# Editing a nanobody against ArsD

A lysine stands out on this face of ArsD, the arsenical resistance operon repressor of *Marinococcus luteus*. It is the only basic residue in a largely helical site of apolar side chains, threonines and glutamates. The binder is a nanobody of 118 residues. All structures and outcomes here are computed, not measured at the bench.

Target: MTKVRIYDPAMCCDTGVCGPGTDPELVRIAAAVERLQQQGYDIERYNLSNQPEQFAAAKDVTERITTDGIEALPIVLKDGAIVLTAGYPDVEQLADWFDAKAEELQPERNVPTVELSFNTRYSK

Starting binder: QVQLVQSGGGLVQAGGSLRLSCAASVRDFSNLLLGWYRQAPGKQRELVADIYKGSPPNYADSGKGRFTISRDNAKNTVYLQMNRLKPEDTAVYYCHAIDFSRDFDTAWGQGTQVTVSS

A model of the two together, with the target as the first chain:
């Protein structure tokens, strides 16, 4: 099973989507990761401010930061190997890595809430 | 900026022990990822061990079971205890630090030679 780990720079919260004016790339990656996780794919994000122990355990990440500095973040590992630095995978790359449908990984644009309102009662 | 000063090292016969020390000059020693690397002639520098706060130390296979990394926060010092030394352990040993609280500031110690004779 493909395993992806994203090592984020220090951010105001776990996704970097912290309010109005958030960078659209951060919104896109947050939505893609969430949808992949909901579908059972093995993808995780680690925030330097909140999960420093995860960075300390990732030797390829700490060595890259030692060489290239904090500008190397975000760093993306796929199956234990660095595949991206200083950027996030796009939706097509994620879909290819997981053999998933790219159209299902994009952020929702305008989702009618009528059906969601009926369904929220069955959630815990 | 973190500055690291090493001590210890030297010549020892196979089977012997050495303890390496590395003192850090930094405001918040507890937020350092501290490690020991080594480089033998003609080889790439390799991680030997590292330690971060209360997390379990990490050891490379080459020294696992023989080497122990430890830290003394009161003295701002990290140690590498090397037991049952082998000629293959001959290398220059470097202390290394990453300061997670200051933009990933990194530092290397000056290096110390460890020579293990057969």
């Amino acid at each position: 099973m493909t395993k992806v780990r994203i090592y984020d720079p220090a951010m105001c919260c776990d996704t970097g989507v912290c309010g109005p004016g958030t960078d659209p790339e951060l919104v896109r990656i947050a939505a893609a990761v969430e949808r992949l996780q909901q579908q059972g794919y093995d993808i995780e994000r680690y925030n330097l401010s909140n999960q420093p122990e995860q960075f300390a355990a990732a030797k390829d990440v700490t060595e890259r930061i030692t060489t290239d500095g904090i500008e190397a973040l975000p760093i993306v590992l796929k199956d234990g190997a660095i595949v991206l630095t200083a950027g996030y995978p796009d939706v097509e790359q994620l879909a290819d890595w997981f053999d998933a449908k790219a159209e299902e990984l994009q952020p929702e644009r305008n989702v009618p809430t009528v059906e969601l309102s009926f369904n929220t009662r069955y959630s815990k | 900026q973190v500055q690291l000063v090493q001590s210890g090292g030297g010549l020892v016969q196979a089977g012997g022990s050495l303890r390496l020390s590395c003192a850090a000059s930094v405001r918040d020693f507890s937020n350092l990822l501290l490690g020991w690397y080594r480089q033998a002639p003609g080889k790439q520098r390799e991680l030997v061990a590292d330690i971060y706060k209360g997390s379990p130390p990490n050891y490379a296979d080459s020294g696992k079971g023989r080497f122990t990394i430890s830290r003394d926060n009161a003295k701002n010092t990290v140690y590498l205890q090397m037991n049952r030394l082998k000629p293959e352990d001959t290398a220059v040993y470097y202390c290394h630090a990453i300061d997670f609280s200051r933009d990933f500031d990194t530092a290397w110690g000056q290096g110390t030679q460890v020579t293990v004779s057969s």

Numbering runs sequentially along each chain, not by an antibody scheme. In the starting model, the binder's Asp50 forms a salt bridge with that lysine, the target's Lys59. Each variant is built on the best design so far, the incumbent, and compared with it.

## Methionine in place of Phe104

The binder's Phe104, in CDR3, rests against a hydrophobic patch formed by the target's Leu48, Phe55, Ile65 and Ile70. Methionine here appears beneficial to predicted binding, and the variant becomes the incumbent.

Met104 keeps Leu48, Ile65 and Ile70 but gives up Phe55, and the binder's Asp103 loosens its contact with Ile70. Added contact cannot explain the gain; perhaps a flexible side chain fits here more easily than a rigid ring.

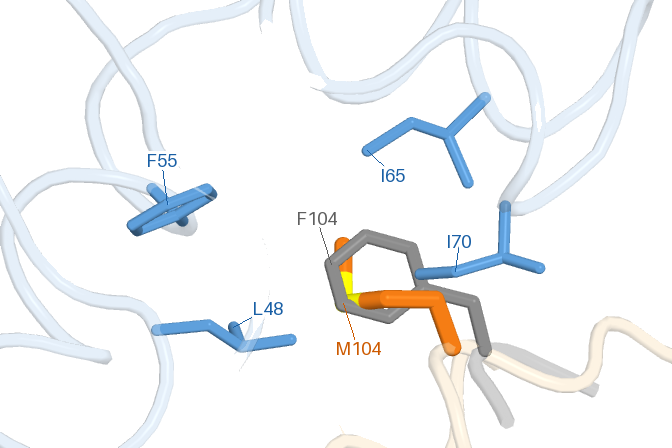
Methionine in place of Phe104 by the target's Leu48, Phe55, Ile65 and Ile70, with the old side chain gray, the new one orange and target residues blue. Here and below, any dashes link polar atoms that lie close in one sampled model; only those that persist from model to model count as bonds in the text.

## Threonine in place of Ser55

Ser55, in the binder's CDR2, only grazes the target's Glu53. With threonine, the binder is predicted to be on par with the incumbent, so serine stays.

Thr55 sits more fully against Glu53, but a little extra contact with a charged side chain seems to be worth little.

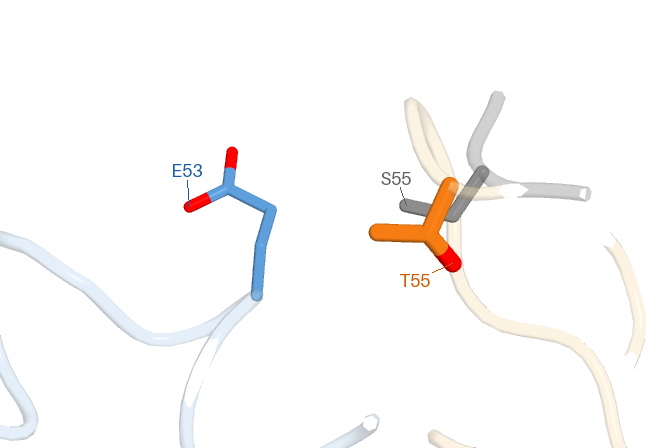
Threonine in place of Ser55, beside the target's Glu53.

## Asparagine in place of Ile98

The binder's Ile98, in CDR3, lies against the target's Thr62. The asparagine mutant is expected to bind far less avidly than the incumbent and is dropped.

It has no dependable docked model, so its contacts are unknown. A polar amide probably makes a poor substitute for hydrocarbon here, being costly to strip of water unless it finds hydrogen-bond partners.

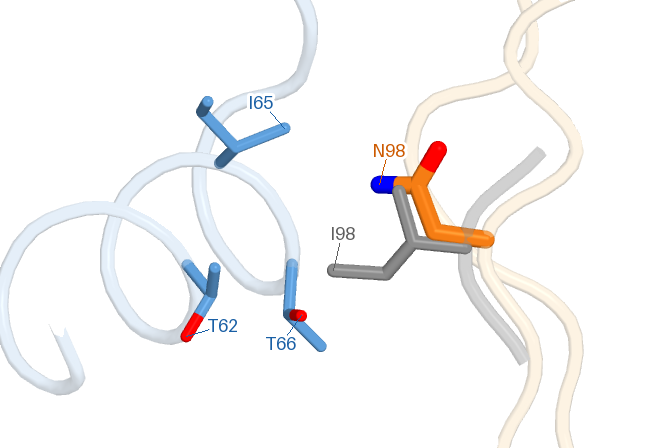
Asparagine in place of Ile98, laid onto the earlier pose, with the target's Thr62, Ile65 and Thr66.

## Leucine in place of Tyr52

The binder's Tyr52, in CDR2, covers Pro52, Glu53 and Ala56 on a target helix. Leucine appears severely detrimental to modelled binding, and tyrosine stays.

The variant cannot be placed with confidence. Aromatic rings stack well on proline, and a shorter, branched side chain probably cannot cover the same surface.

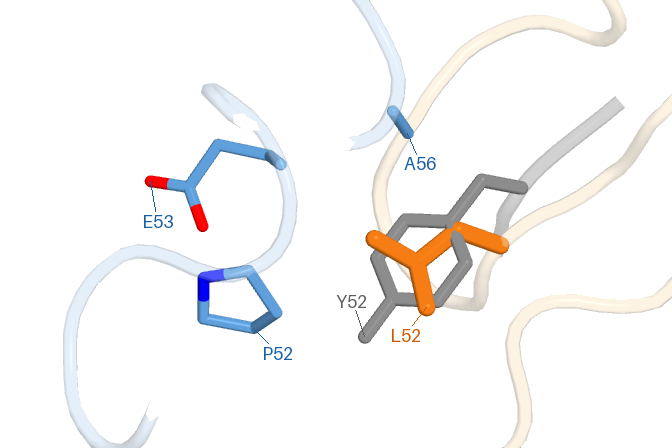
Leucine in place of Tyr52, with the target's Pro52, Glu53 and Ala56.

## Isoleucine in place of Leu33

Leu33, in the binder's CDR1, meets the target's Ala56 and Thr62. Isoleucine gives what is predicted to be a far poorer binder than the incumbent, and it is set aside.

No reliable complex emerges. Since these residues are isomers, shape is the likely issue: branching nearer the backbone could spoil a close fit or disturb the loop.

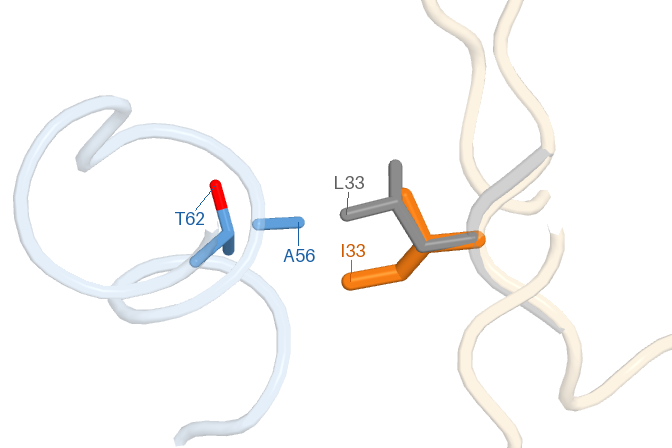
Isoleucine in place of Leu33, laid onto the earlier pose, with the target's Ala56 and Thr62.

## Arginine in place of Tyr52

This edit replaces the binder's ring over the target's Pro52, Glu53 and Ala56 with a long, positively charged side chain. The arginine mutant should, by prediction, bind much less avidly than the incumbent, which stands.

Arginine could in principle pair with Glu53, but there is no trustworthy pose to show it. Charge apparently cannot replace the broad ring.

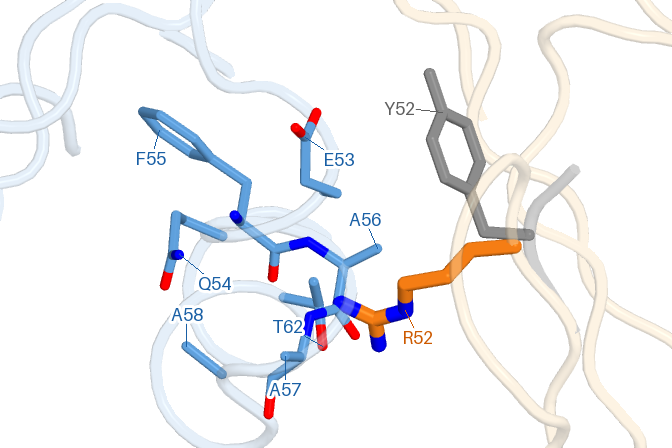
Arginine in place of Tyr52, laid onto the earlier pose, with target residues including Glu53, Phe55 and Ala56.

## Histidine in place of Met104

The binder's Met104 contacts the target's Leu48, Ile65 and Ile70. Histidine appears highly detrimental to computed binding, so methionine remains.

The docking becomes uncertain. Imidazole is both rigid and polar, and these aliphatic side chains offer its nitrogens no partners, which may account for the loss.

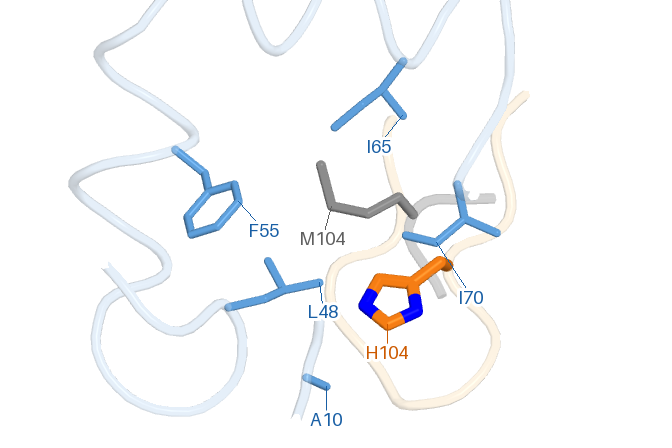
Histidine in place of Met104, laid onto the earlier pose, with the target's Ala10, Leu48, Phe55, Ile65 and Ile70.

## Phenylalanine in place of Leu33, tyrosine in place of Asn58, His96 and Phe100

These binder edits come together. In the incumbent, Leu33 meets the target's Ala56 and Thr62, Asn58 brushes Lys59, His96 lies against Thr66 and hydrogen-bonds to it, and Phe100 covers Pro52, Phe55 and Ala56. The combination is predicted to be a far poorer binder and is discarded.

No credible pose is found. Every edit adds bulk, so crowding is plausible, but this variant cannot assign the loss to any one of them.

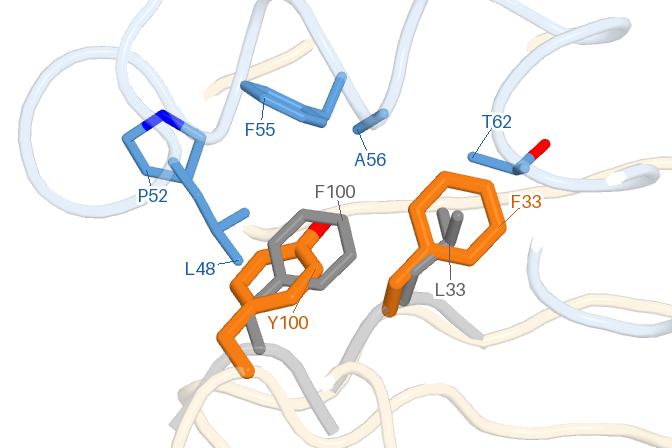
Tyrosine in place of Phe100 and phenylalanine in place of Leu33, laid onto the earlier pose, with the target's Leu48, Pro52, Phe55, Ala56 and Thr62.

## Methionine in place of Ile98

The binder's Ile98 still rests on the target's Thr62. The methionine mutant is expected to bind more avidly than the incumbent, and it takes over.

Met98 keeps Thr62 and extends to Ile65, while the binder's Met104 picks up the target's Phe55. Taken with the asparagine result, this suggests that the position needs an apolar side chain and rewards longer reach.

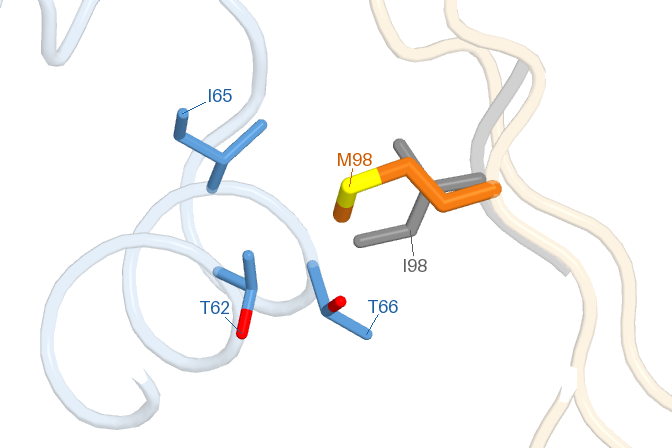
Methionine in place of Ile98, with the target's Thr62, Ile65 and Thr66.

## Glutamate in place of Asp103

Asp103, in the binder's CDR3, lightly touches the target's Ala10 and Ile70. Glutamate appears detrimental to predicted binding and is not kept.

Glu103 only skims Ile70, and the neighbouring Met104 loses the target's Phe55. The longer acid gains no partner on this apolar surface and may nudge the loop out of position.

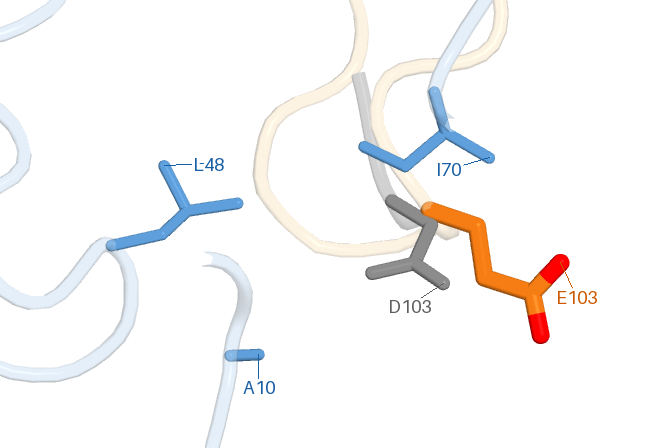
Glutamate in place of Asp103, with the target's Ala10, Leu48 and Ile70.

## Isoleucine in place of Tyr52

Here a β-branched side chain replaces the binder's tyrosine over the target's Pro52, Glu53 and Ala56. The result is likely a much poorer binder than the incumbent, and it is dropped.

The model gives no dependable placement. As with leucine, hydrophobicity without a flat face seems insufficient.

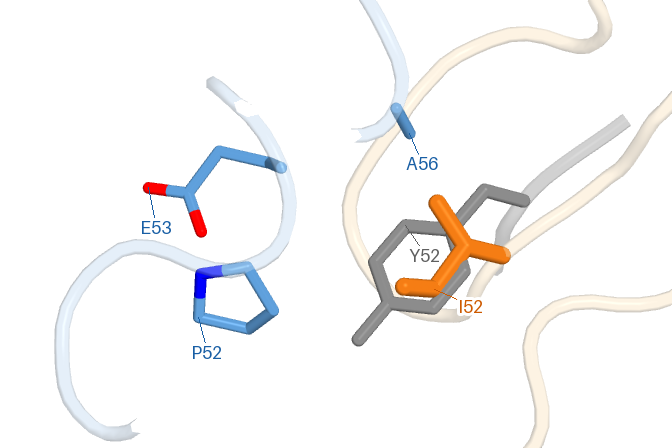
Isoleucine in place of Tyr52, with the target's Pro52, Glu53 and Ala56.

## Histidine in place of Tyr52

This edit offers the same target residues, Pro52, Glu53 and Ala56, a smaller aromatic ring. The histidine mutant is predicted to bind far less avidly than the incumbent, so Tyr52 stays.

Again the pose is unresolved. Aromaticity alone is apparently not enough; tyrosine's size, its less polar ring or its hydroxyl may each matter.

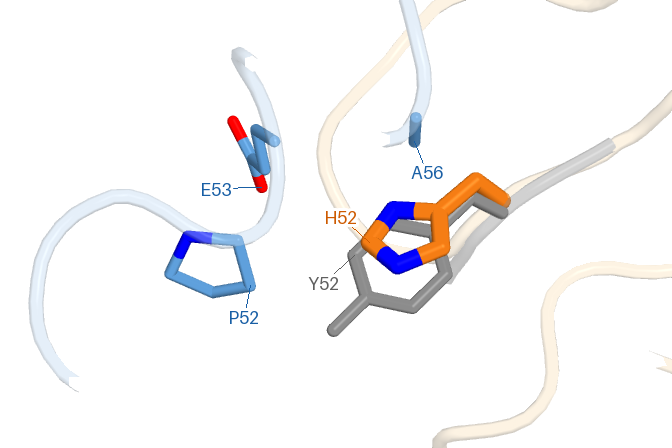
Histidine in place of Tyr52, laid onto the earlier pose, with the target's Pro52, Glu53 and Ala56.

## Tyrosine in place of Asn58

In the present incumbent, Asn58 of the binder's CDR2 has no persistent contact with the target. Tyrosine, now tried alone, appears beneficial to modelled binding and is carried forward.

Tyr58 lies against the target's Lys59. An aromatic face suits lysine's long aliphatic stem and can interact favourably with its charge, which probably explains the gain. This edit was also in the discarded aromatic combination, so a poor group result can conceal a useful member.

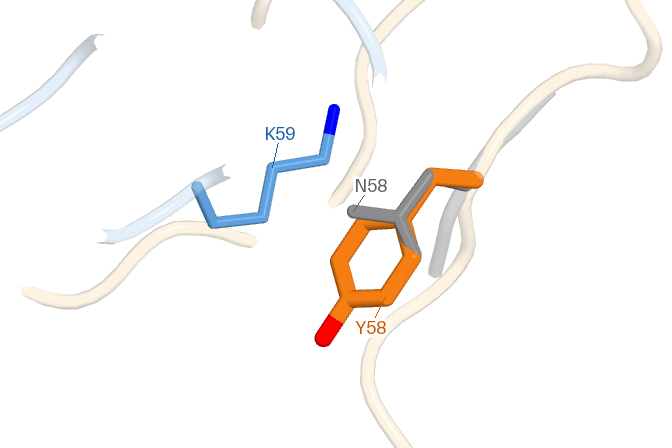
Tyrosine in place of Asn58, beside the target's Lys59.

## Glutamate in place of Asp105

The binder's Asp105, in CDR3, makes no lasting contact with the target. With glutamate, predicted binding is level with the incumbent's, and aspartate stays.

Glu105 does not engage the target either. The same charge on a slightly longer stem presumably changes little away from the interface.

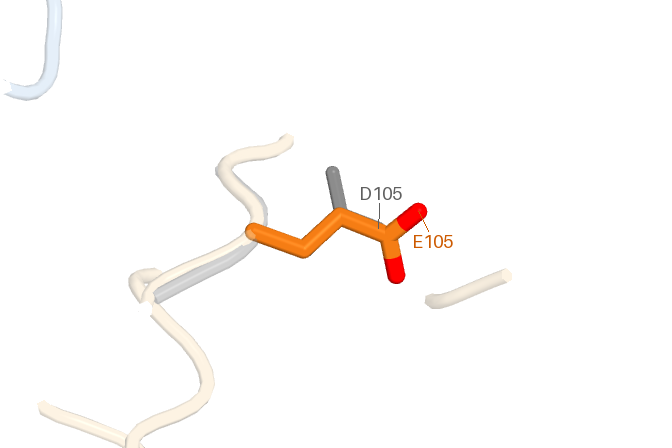
Glutamate in place of Asp105, with no target residue close enough to be drawn.

## Proline in place of Leu33

The binder's Leu33 still sits against the target's Ala56 and Thr62. The proline mutant is expected to bind much less avidly than the incumbent and is set aside.

There is no convincing complex to inspect. Proline shortens the side chain, removes a backbone NH and constrains the loop. As with isoleucine, being apolar seems not to compensate for losing leucine's shape.

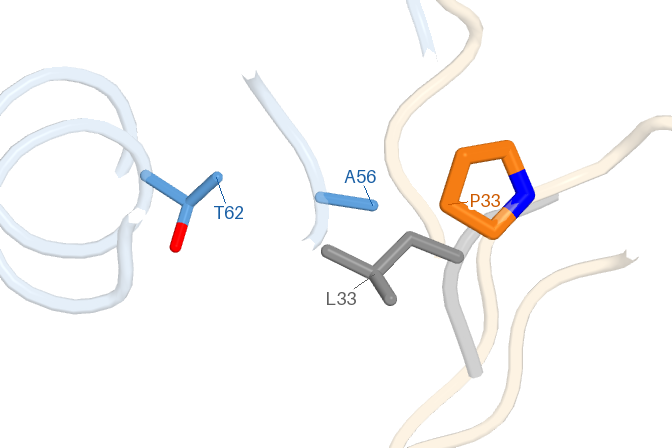
Proline in place of Leu33, with the target's Ala56 and Thr62.

## Alanine in place of Ser101, glycine in place of Asp103 and Met104, glutamate in place of Asp105

These edits all fall in the binder's CDR3. Ser101 and Asp105 make no consistent target contact, Asp103 grazes the target's Ile70, and Met104 lies against Leu48, Phe55, Ile65 and Ile70. Together they appear beneficial to predicted binding, and the variant becomes the incumbent.

Ala101 stays clear of the target. Gly103 lightly touches Ala10, Leu48 and Ile70, Gly104 brushes Leu48, Ile65 and Ile70, and Glu105 just reaches Ile70. Elsewhere, the binder's framework Leu47 gains contact with the target's Glu63.

These light contacts do not readily explain the improvement. A slimmer, more flexible loop with one less acid may settle more easily against the apolar patch. No single edit can be credited, and Glu105 alone made no evident difference.

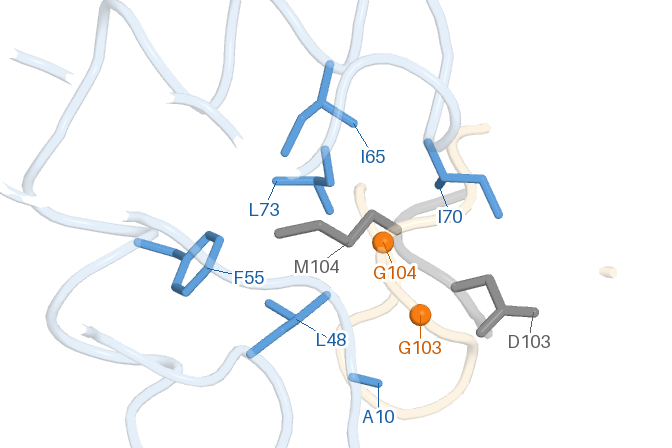
Glycine in place of Met104 and Asp103, with the target's Ala10, Leu48, Phe55, Ile65, Ile70 and Leu73.

## The resulting design

This last incumbent is the best overall. It carries Tyr58, Met98, Ala101, Gly103, Gly104 and Glu105, has a confidently modelled interface, and is predicted to bind far better than the starting nanobody.

Final binder: QVQLVQSGGGLVQAGGSLRLSCAASVRDFSNLLLGWYRQAPGKQRELVADIYKGSPPYYADSGKGRFTISRDNAKNTVYLQMNRLKPEDTAVYYCHAMDFARGGETAWGQGTQVTVSS

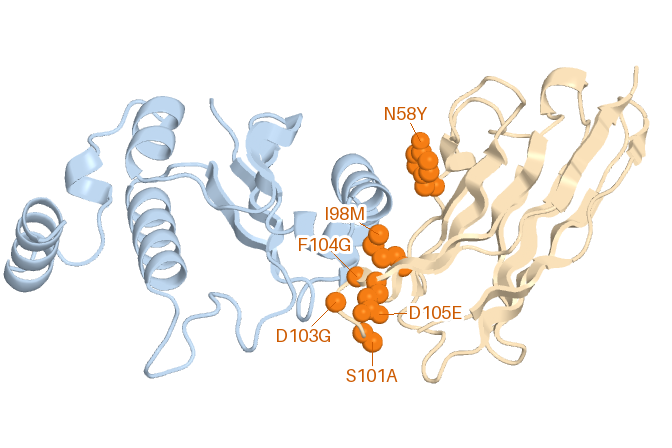
The whole final complex, with the target pale blue, the binder pale orange and side chains that differ from the start as orange spheres.

## What this target wants from a binder

The predictions favor aromatic cover around the target's Pro52 and Ala56, supplied by the binder's Tyr52 and Phe100, with Phe100 also reaching Leu48 and Phe55. They favor leucine at binder position 33, against Ala56 and Thr62, and a long apolar side chain at 98, spanning Thr62 and Ile65. The target's Lys59 is met by an acid, Asp50, and a ring, Tyr58.

The binder's His96 hydrogen-bonds to the target's Thr66, while framework Trp108 and Leu47 rest on Thr66 and Glu63 respectively. Like Asp50 and Phe100, these residues are never edited alone, so their importance is inferred from contacts.

The hydrophobic patch at the target's Leu48, Ile65 and Ile70 apparently needs no large side chain from binder position 104: methionine is preferred to phenylalanine, and glycine works within the remodelled loop. The predictions argue against histidine at 104, asparagine at 98, glutamate at 103, isoleucine or proline at 33, and every replacement tried for Tyr52.